# Fitting an antibody to a charged helical surface

A helical surface rich in arginine and glutamate poses a chemical problem. A binder must satisfy charges of both signs, which water already solvates well, while covering the hydrocarbon between them. Here the surface belongs to an alpha-glycerophosphate oxidase C-terminal domain-containing protein from Pseudomonadota, and the binder is an antibody Fv. All structures and binding changes below are computed, and none has been checked by experiment.

Target sequence: MPGGDFPVDGYEREVERLGAKHAYLDAALARRLIRLYGTCAAELLGDAKKTEDLGRQFGAGLSEREVTWLREKEFAATADDVLWRRTKLGLRLDAKQADELAAWLAA

Starting antibody: VH: EVQLVQSGAEVKKPGSSVKVSCKASGYKANFGFRHWVRQAPGQSLEWIGYIDTLDGIADYNQKFKNRATLTVDNPTNTAYMELSSLRSEDTAFYYCVNRQRFPNYWGQGTLVTVSS VL: DIQLTQSPSTLSASVGDRVTITCRASESLSDYDIDDLTWFQQKPGKAPKLLMYAGSNLQSGVPSRFSGSGSGTEFTLTISSLQPDDFATYYCQQSYSVPYSFGQGTKVEVK

Modelled complex:
């Protein structure tokens, strides 16, 4: 089972492996997931076969699957936890997108 | 199809630097990792390093870390390898290699000759 | 650092022969049942050409007489029936850990 640590000299290997299993990911998203989650990126994506399997999209490649992982495994409770503390995607989402994420997390 | 076209052969004096270019053609989007590999005449291949063309993350063979610099210019789809403080043992064919998932596409090679 | 040792260094063979080339790694190249071992073919004056990746996967456009096997520390490249186009030098490469490295090569030449 993949651990949570990012290997120091395994970056290219892990990006290539994730992309081979999840061909629907664009290149930037695969890299972001490996940077943030290391070998746990594969567990986060699970059995998804296409972008739609990741659920609701909140913008900038942030999916319901990723937010669920952050909430359940890394204890991100609020939109600020997700957008600023865990992913830094707050620079890429507009206010409406951030509000939609916050509403989803509160439900 | 993907093609990598490298700059032409160079003759250099010891102590100087060389900068080899590697232009990608036929790409629509998403570059992979651009590797650099050299081969002295009659010898095996030696890995220099790679650069991730999307975000600039690079890693180097420690043997070259103080002398090699890998860069990319995304507007022109061109990667560069600069090797400084050249010695005669740096005489080799230098190849760029594009690695995206599993396919490998090699440039044609650039002969760098280091002699007085 | 991971060293790759190929055997034999030179191999003399005739058209139609079954040819086997071995690559031994100083450390395991396997992670989650994936082997980071690649095979290349090189002819004089040409860049290397990809044959096999991830130990046993045949690259598109490479004839099916080429196959790869092995895992961990020992890998083989097999040519089931050698053809005139197959006389060349063959290299293995590991991409498991930096610095990436190549075997010393195996030259397959006419008997």
């Amino acid at each position: 089972m993949p651990g949570g640590d990012f290997p120091v000299d395994g970056y290219e290997r892990e990006v290539e492996r994730l992309g081979a299993k999840h061909a629907y990911l664009d290149a930037a998203l695969a890299r972001r997931l490996i940077r943030l989650y290391g070998t746990c990126a594969a567990e986060l994506l699970g059995d998804a076969k296409k972008t739609e399997d990741l659920g609701r999209q909140f913008g900038a490649g942030l999916s319901e699957r990723e937010v669920t992982w952050l909430r359940e495994k890394e204890f991100a409770a609020t939109a600020d936890d997700v957008l600023w503390r865990r992913t830094k995607l707050g620079l890429r989402l507009d206010a409406k997108q951030a509000d939609e994420l916050a509403a989803w997390l509160a439900a | 199809e993907v093609q990598l076209v490298q700059s032409g052969a160079e003759v250099k004096k010891p102590g100087s630097s060389v900068k080899v270019s590697c232009k990608a053609s036929g790409y629509k989007a998403n570059f992979g990792f651009r590797h650099w590999v050299r081969q002295a005449p009659g010898q095996s291949l030696e890995w220099i390093g790679y650069i991730d063309t999307l975000d600039g993350i690079a890693d180097y063979n420690q043997k070259f870390k103080n002398r090699a610099t890998l860069t990319v210019d995304n507007p022109t789809n061109t990667a560069y390898m600069e090797l400084s403080s050249l010695r005669s043992e740096d005489t080799a064919f230098y190849y760029c290699v594009n690695r995206q998932r599993f396919p490998n596409y090699w440039g044609q090679g650039t002969l760098v000759t280091v002699s007085s | 650092d991971i060293q790759l040792t190929q055997s034999p260094s030179t191999l003399s063979a005739s058209v139609g022969d079954r040819v086997t080339i071995t690559c031994r790694a100083s450390e395991s190249l396997s992670d989650y049942d994936i082997d980071d071992l690649t095979w290349f073919q090189q002819k004089p004056g040409k860049a290397p050409k990809l044959l096999m990746y991830a130990g046993s996967n045949l690259q598109s456009g490479v004839p099916s007489r080429f196959s790869g096997s092995g895992s961990g520390t020992e890998f083989t490249l097999t040519i089931s029936s050698l053809q005139p186009d197959d006389f060349a030098t063959y290299y293995c490469q590991q991409s498991y850990s930096v610095p990436y490295s190549f075997g010393q090569g195996t030259k397959v030449e006419v008997k």

Numbering is sequential along each chain. Antibody residues are labelled heavy or light, and all others belong to the target. The starting antibody is the first running best.

## CDR-H1 and the surrounding loops

The first variant has lysine in place of heavy Phe33, serine in place of light Tyr32 and threonine in place of light Ile34, and its predicted affinity is far lower than the running best's. Phe33 of the heavy chain had lain against Tyr11, Glu12, Val15 and Arg31, and light Ile34 against Arg17, while light Tyr32 had no steady partner. The variant cannot be placed reliably, and the loss cannot be assigned to one mutation.

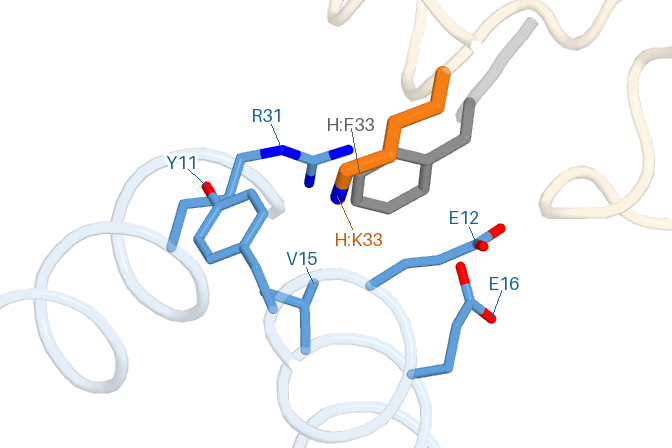
Lysine in place of heavy Phe33, overlaid on the earlier pose by Tyr11, Glu12, Val15, Glu16 and Arg31, with old side chains gray, new ones orange and target residues blue. Dashes in these pictures mark polar contacts in a single prediction; only those that persist from model to model count as bonds in the text.

The binder bearing methionine in place of heavy Arg34 is predicted to engage the target less tightly. The arginine had no lasting target contact and the new pose is uncertain, so contacts do not explain the result.

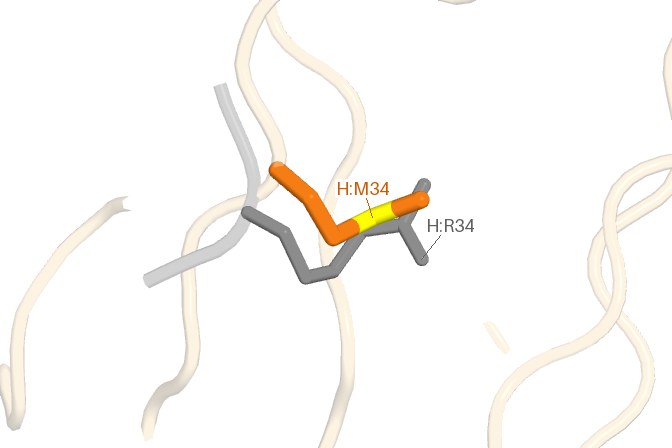
Methionine in place of heavy Arg34, with no target residue near enough to draw.

With leucine in place of heavy Asp52, proline in place of heavy Leu54 and isoleucine in place of heavy Phe102, modelled affinity falls steeply. The aspartate had hydrogen-bonded to Tyr11 and paired with Arg31, which leucine cannot do. Heavy Leu54 had rested on Arg31, and heavy Phe102 on Ala20. No dependable pose emerges, and any of these mutations could be responsible.

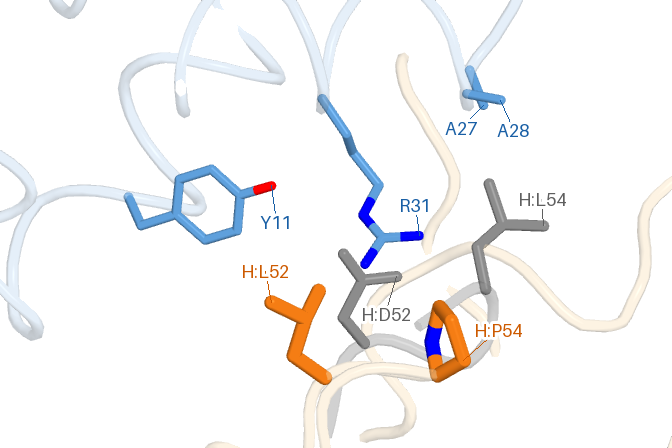
Leucine in place of heavy Asp52 and proline in place of heavy Leu54, with Tyr11, Ala27, Ala28 and Arg31.

A variant with glutamate in place of heavy Tyr50, lysine in place of light Asp31 and asparagine in place of light Tyr32 has far lower predicted affinity. Heavy Tyr50 had packed against Glu12, and light Asp31 had formed salt bridges with Arg13 and Arg17. Like-charge repulsion at both sites is plausible, but the pose is unresolved and the mutations are not separated.

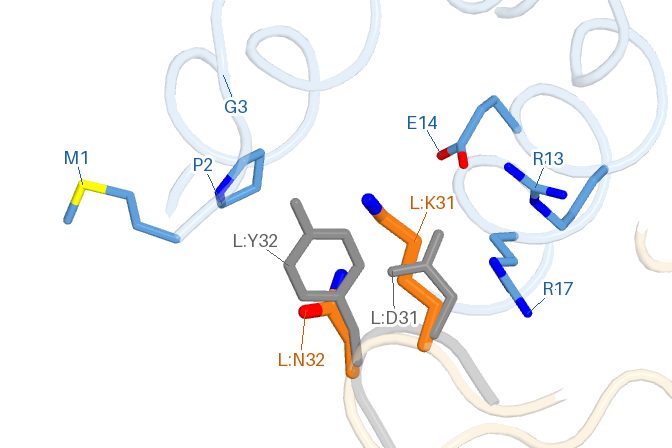
Lysine in place of light Asp31 and asparagine in place of light Tyr32, overlaid on the earlier pose near Arg13, Glu14 and Arg17.

## Around Tyr11, Glu12 and Arg31

The binder bearing histidine in place of heavy Tyr50 is expected to hold the target much less tightly. Its pose is uncertain, but the smaller, more polar ring may not reproduce tyrosine's packing against Glu12.

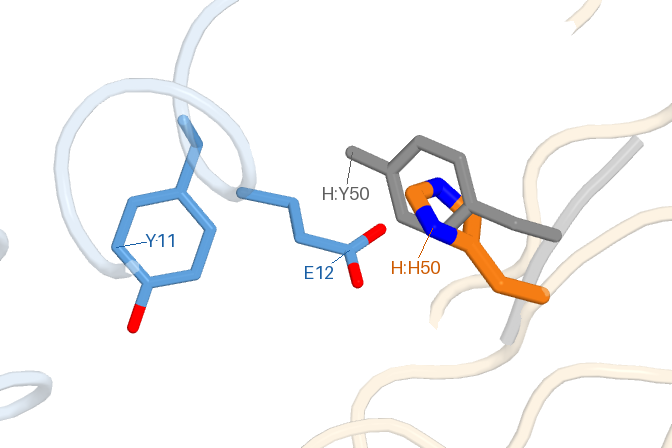
Histidine in place of heavy Tyr50, with Tyr11 and Glu12.

Where serine stands in place of heavy Phe33, computed affinity slips. No clear binding mode remains, and serine is probably too small to cover the patch between Tyr11, Val15 and Arg31.

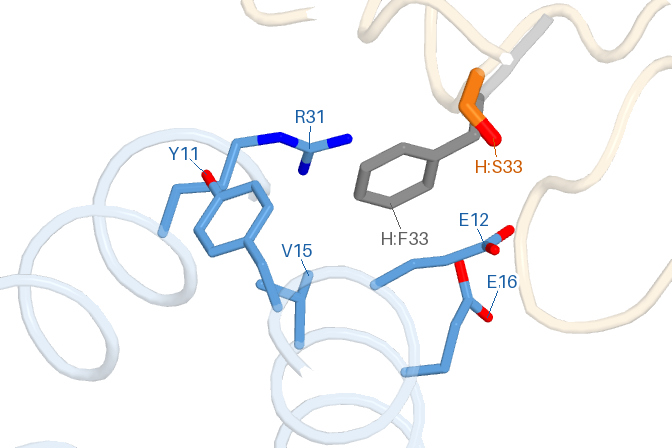
Serine in place of heavy Phe33, overlaid on the earlier pose by Tyr11, Glu12, Val15, Glu16 and Arg31.

The variant with isoleucine in place of heavy Asp55 has higher predicted affinity and becomes the running best. A salt bridge to Arg35 gives way to packing against Arg31, and the backbone of heavy Phe31 gains a hydrogen bond to Arg31. An exposed ion pair often contributes little, so covering the arginine's hydrocarbon stem may be worth more.

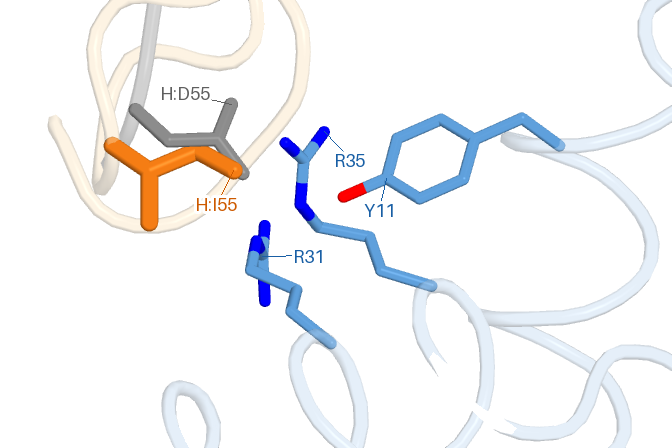
Isoleucine in place of heavy Asp55, with Tyr11, Arg31 and Arg35.

The binder bearing aspartate in place of heavy Phe33 is predicted to bind far less tightly than this new running best. With no trustworthy pose, the likely reading is that ring packing is lost and a negative charge arrives beside Glu12.

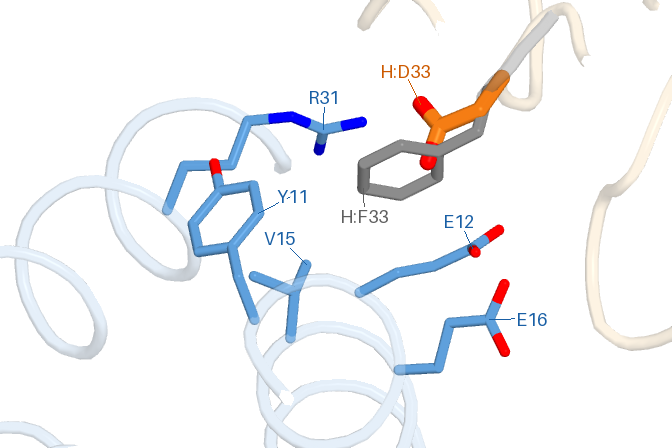
Aspartate in place of heavy Phe33, overlaid on the earlier pose by Tyr11, Glu12, Val15, Glu16 and Arg31.

With asparagine in place of heavy Phe33, modelled affinity drops sharply, again without a settled pose. Asparagine is neutral, so the shared problem at this position appears to be loss of the large nonpolar ring.

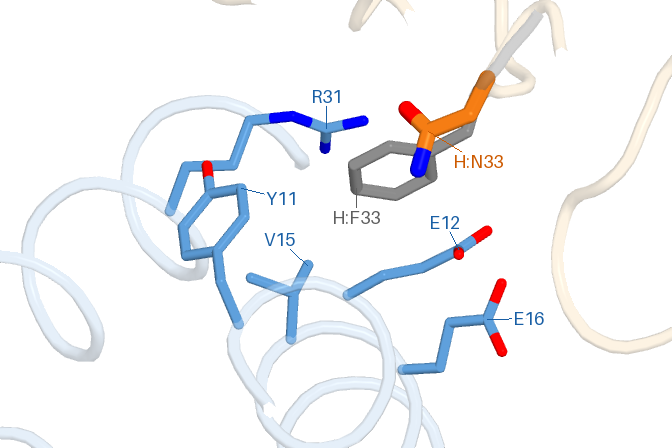
Asparagine in place of heavy Phe33, overlaid on the earlier pose by Tyr11, Glu12, Val15, Glu16 and Arg31.

Histidine in place of heavy Tyr50, now alongside heavy Ile55, gives far lower predicted affinity. The pose is again uncertain, and the preference for tyrosine against Glu12 holds in both backgrounds.

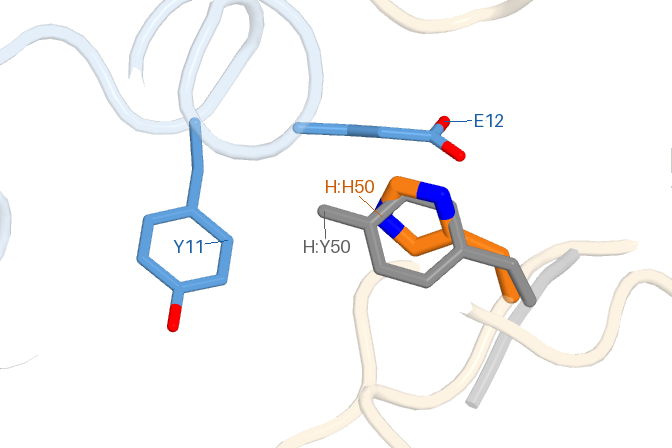
Histidine in place of heavy Tyr50, shown beside Tyr11 and Glu12.

## The CDR3 loops and CDR-L1

The binder bearing phenylalanine in place of light Tyr100 is expected to engage the target less tightly. The ring lies against Glu12 but lacks the hydroxyl that hydrogen-bonded to it. New contacts from CDR-H1 to Glu16, Ala27 and Arg31 apparently do not compensate.

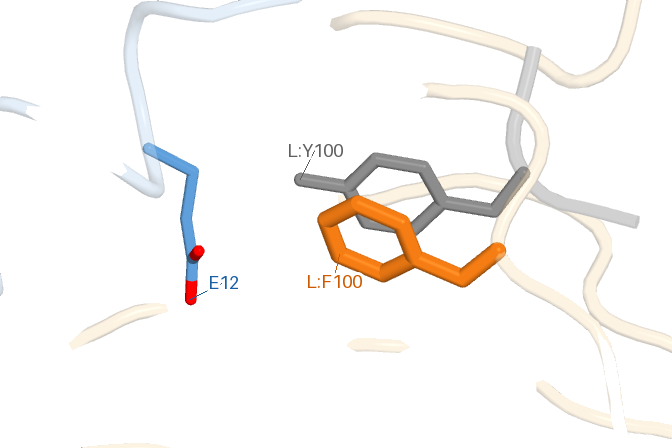
Phenylalanine in place of light Tyr100, with Glu12.

Where phenylalanine stands in place of heavy Gln100, predicted affinity climbs, and the mutation is carried forward. The glutamine only grazed Glu16, and the ring only grazes Glu16 and Ala27. The benefit may be indirect, since heavy Phe33 and heavy Arg99 now pack against Glu16, and heavy Phe31 against Ala27.

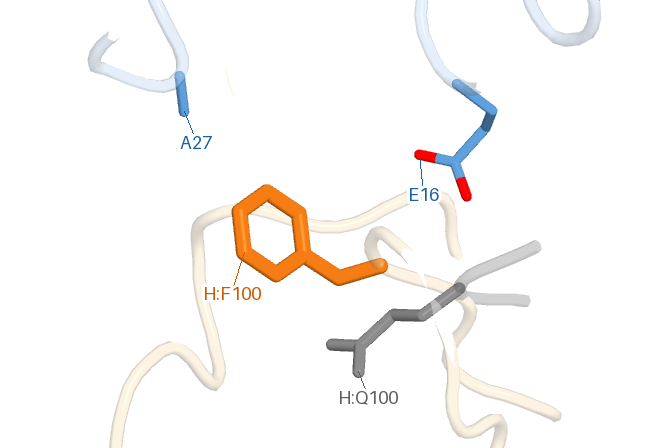
Phenylalanine in place of heavy Gln100, with Glu16 and Ala27.

The variant with asparagine in place of light Ser97 has similar computed affinity and is not kept. A glancing contact with Arg13 becomes a hydrogen bond, and heavy Arg101 gains one to the Gly19 backbone. Such bonds may merely replace those made with water.

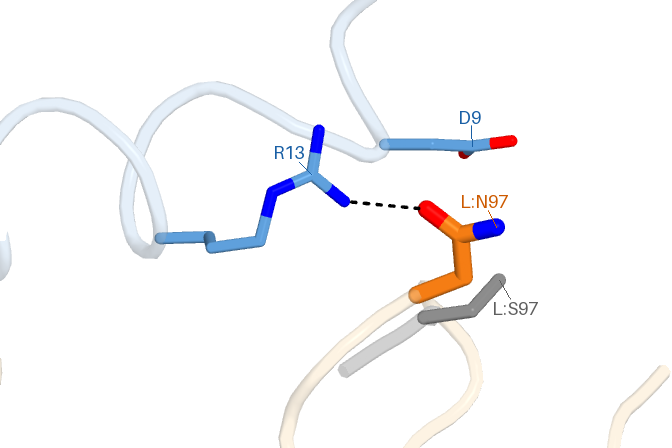
Asparagine in place of light Ser97, with Asp9 and Arg13.

The binder bearing tyrosine in place of light Ile34 is predicted to bind less tightly. Both side chains rest on Arg17, but the variant loses a salt bridge between heavy Arg99 and Glu16. The bulkier ring may shift the fit across the interface.

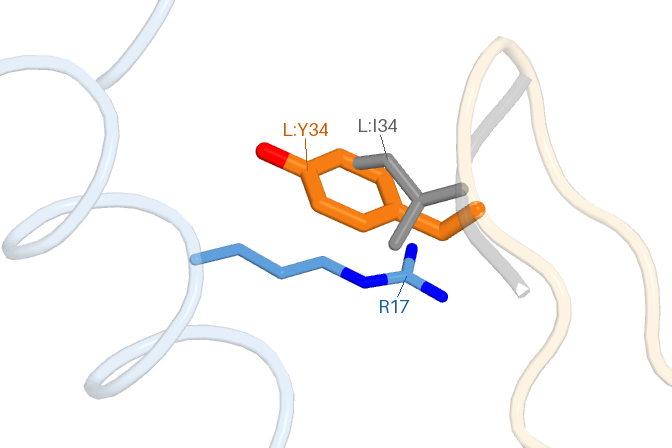
Tyrosine in place of light Ile34, with Arg17.

## The heavy-chain loops and light Tyr100

With aspartate in place of heavy Phe31, alanine in place of heavy Gly32 and isoleucine in place of heavy Pro103, modelled affinity rises, and this becomes the running best. Heavy position 31 keeps its packing on Ala27 and its backbone bond to Arg31, heavy position 32 still only brushes Arg31, and heavy position 103 has no steady partner. Heavy Arg101, however, gains a hydrogen bond to the Gly19 backbone and packs against Ala23. The loops may be better seated, though no single mutation can be credited.

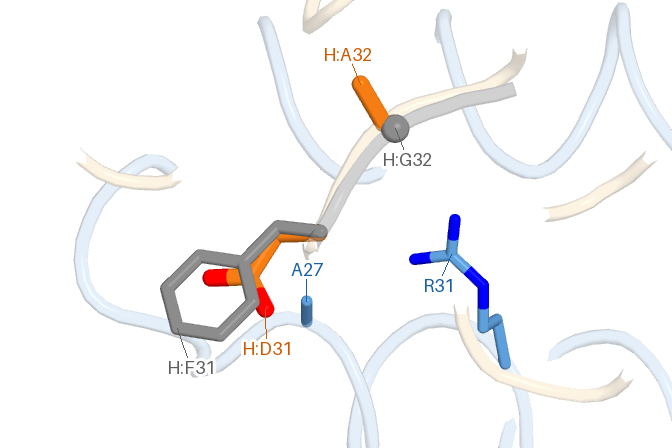
Aspartate in place of heavy Phe31 and alanine in place of heavy Gly32, with Ala27 and Arg31.

A variant with asparagine in place of heavy Asp52, threonine in place of heavy Phe100 and phenylalanine in place of light Tyr100 has far lower predicted affinity. It removes the charge paired with Arg31, the ring near Glu16 and the hydroxyl bonded to Glu12. The pose is unreliable, and the share of each loss is unknown.

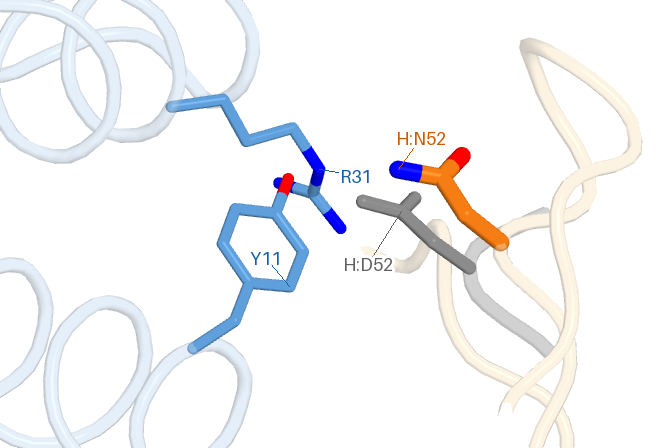
Asparagine in place of heavy Asp52, overlaid on the earlier pose by Tyr11 and Arg31.

The binder bearing threonine in place of light Tyr100 is expected to hold the target less tightly. Threonine has a hydroxyl but seems too short to reach Glu12. Light Asp36 also loses its contacts with Arg13 and Arg17, heavy Arg99 stops packing on Glu16, and light Asp31 approaches the like-charged Glu14. New packing of light Tyr32 on Arg17 does not appear to offset this.

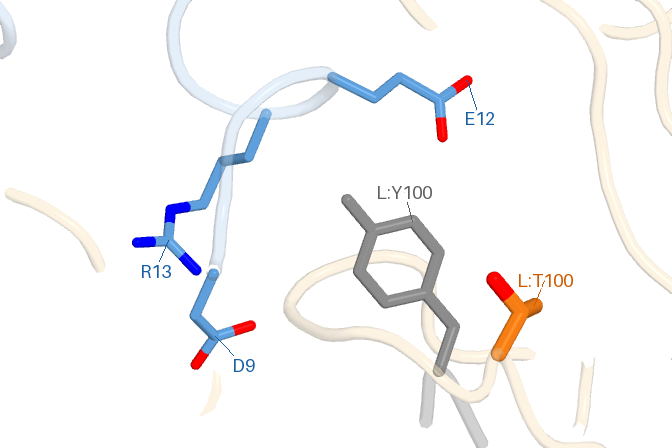
Threonine in place of light Tyr100, with Asp9, Glu12 and Arg13.

## The assembled interface

The best design overall carries Asp31, Ala32, Ile55, Phe100 and Ile103, all in the heavy chain. Its modelled interface is confident, and its predicted affinity is far above that of the start.

Final antibody: VH: EVQLVQSGAEVKKPGSSVKVSCKASGYKANDAFRHWVRQAPGQSLEWIGYIDTLIGIADYNQKFKNRATLTVDNPTNTAYMELSSLRSEDTAFYYCVNRFRFINYWGQGTLVTVSS VL: DIQLTQSPSTLSASVGDRVTITCRASESLSDYDIDDLTWFQQKPGKAPKLLMYAGSNLQSGVPSRFSGSGSGTEFTLTISSLQPDDFATYYCQQSYSVPYSFGQGTKVEVK

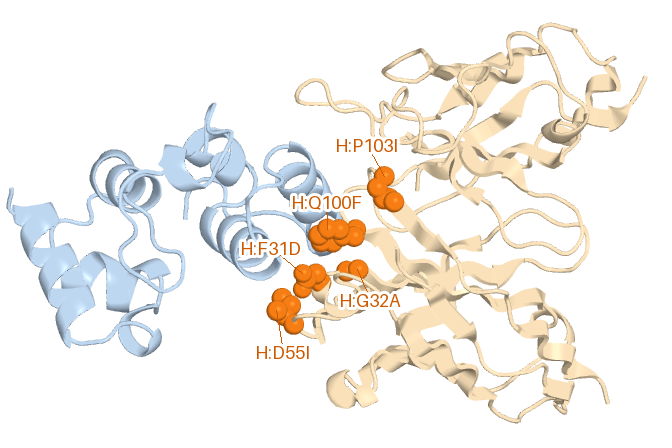
The final complex, with the target pale blue, the binder pale orange and side chains that differ from the start as orange spheres.

The predictions favor aromatic side chains around Glu12: phenylalanine at heavy 33, tyrosine at heavy 50, and a tyrosine at light 100 whose hydroxyl reaches the carboxylate. They also favor isoleucine at heavy 55, which finally rests against Arg35, phenylalanine at heavy 100, and isoleucine over tyrosine at light 34.

Complementary charges surround this core. Heavy Asp52 pairs with Arg31, heavy Arg99 with Glu12 and Glu16, and light Asp31 and Asp36 with Arg17, while heavy Arg101 bonds to the backbone of Gly19, Ala23 and Leu25. None of these is tested alone, so their support comes chiefly from the modelled structure. The predictions argue against small or polar residues at heavy 33, histidine at heavy 50, methionine at heavy 34, and losing either the reach or the hydroxyl of light Tyr100.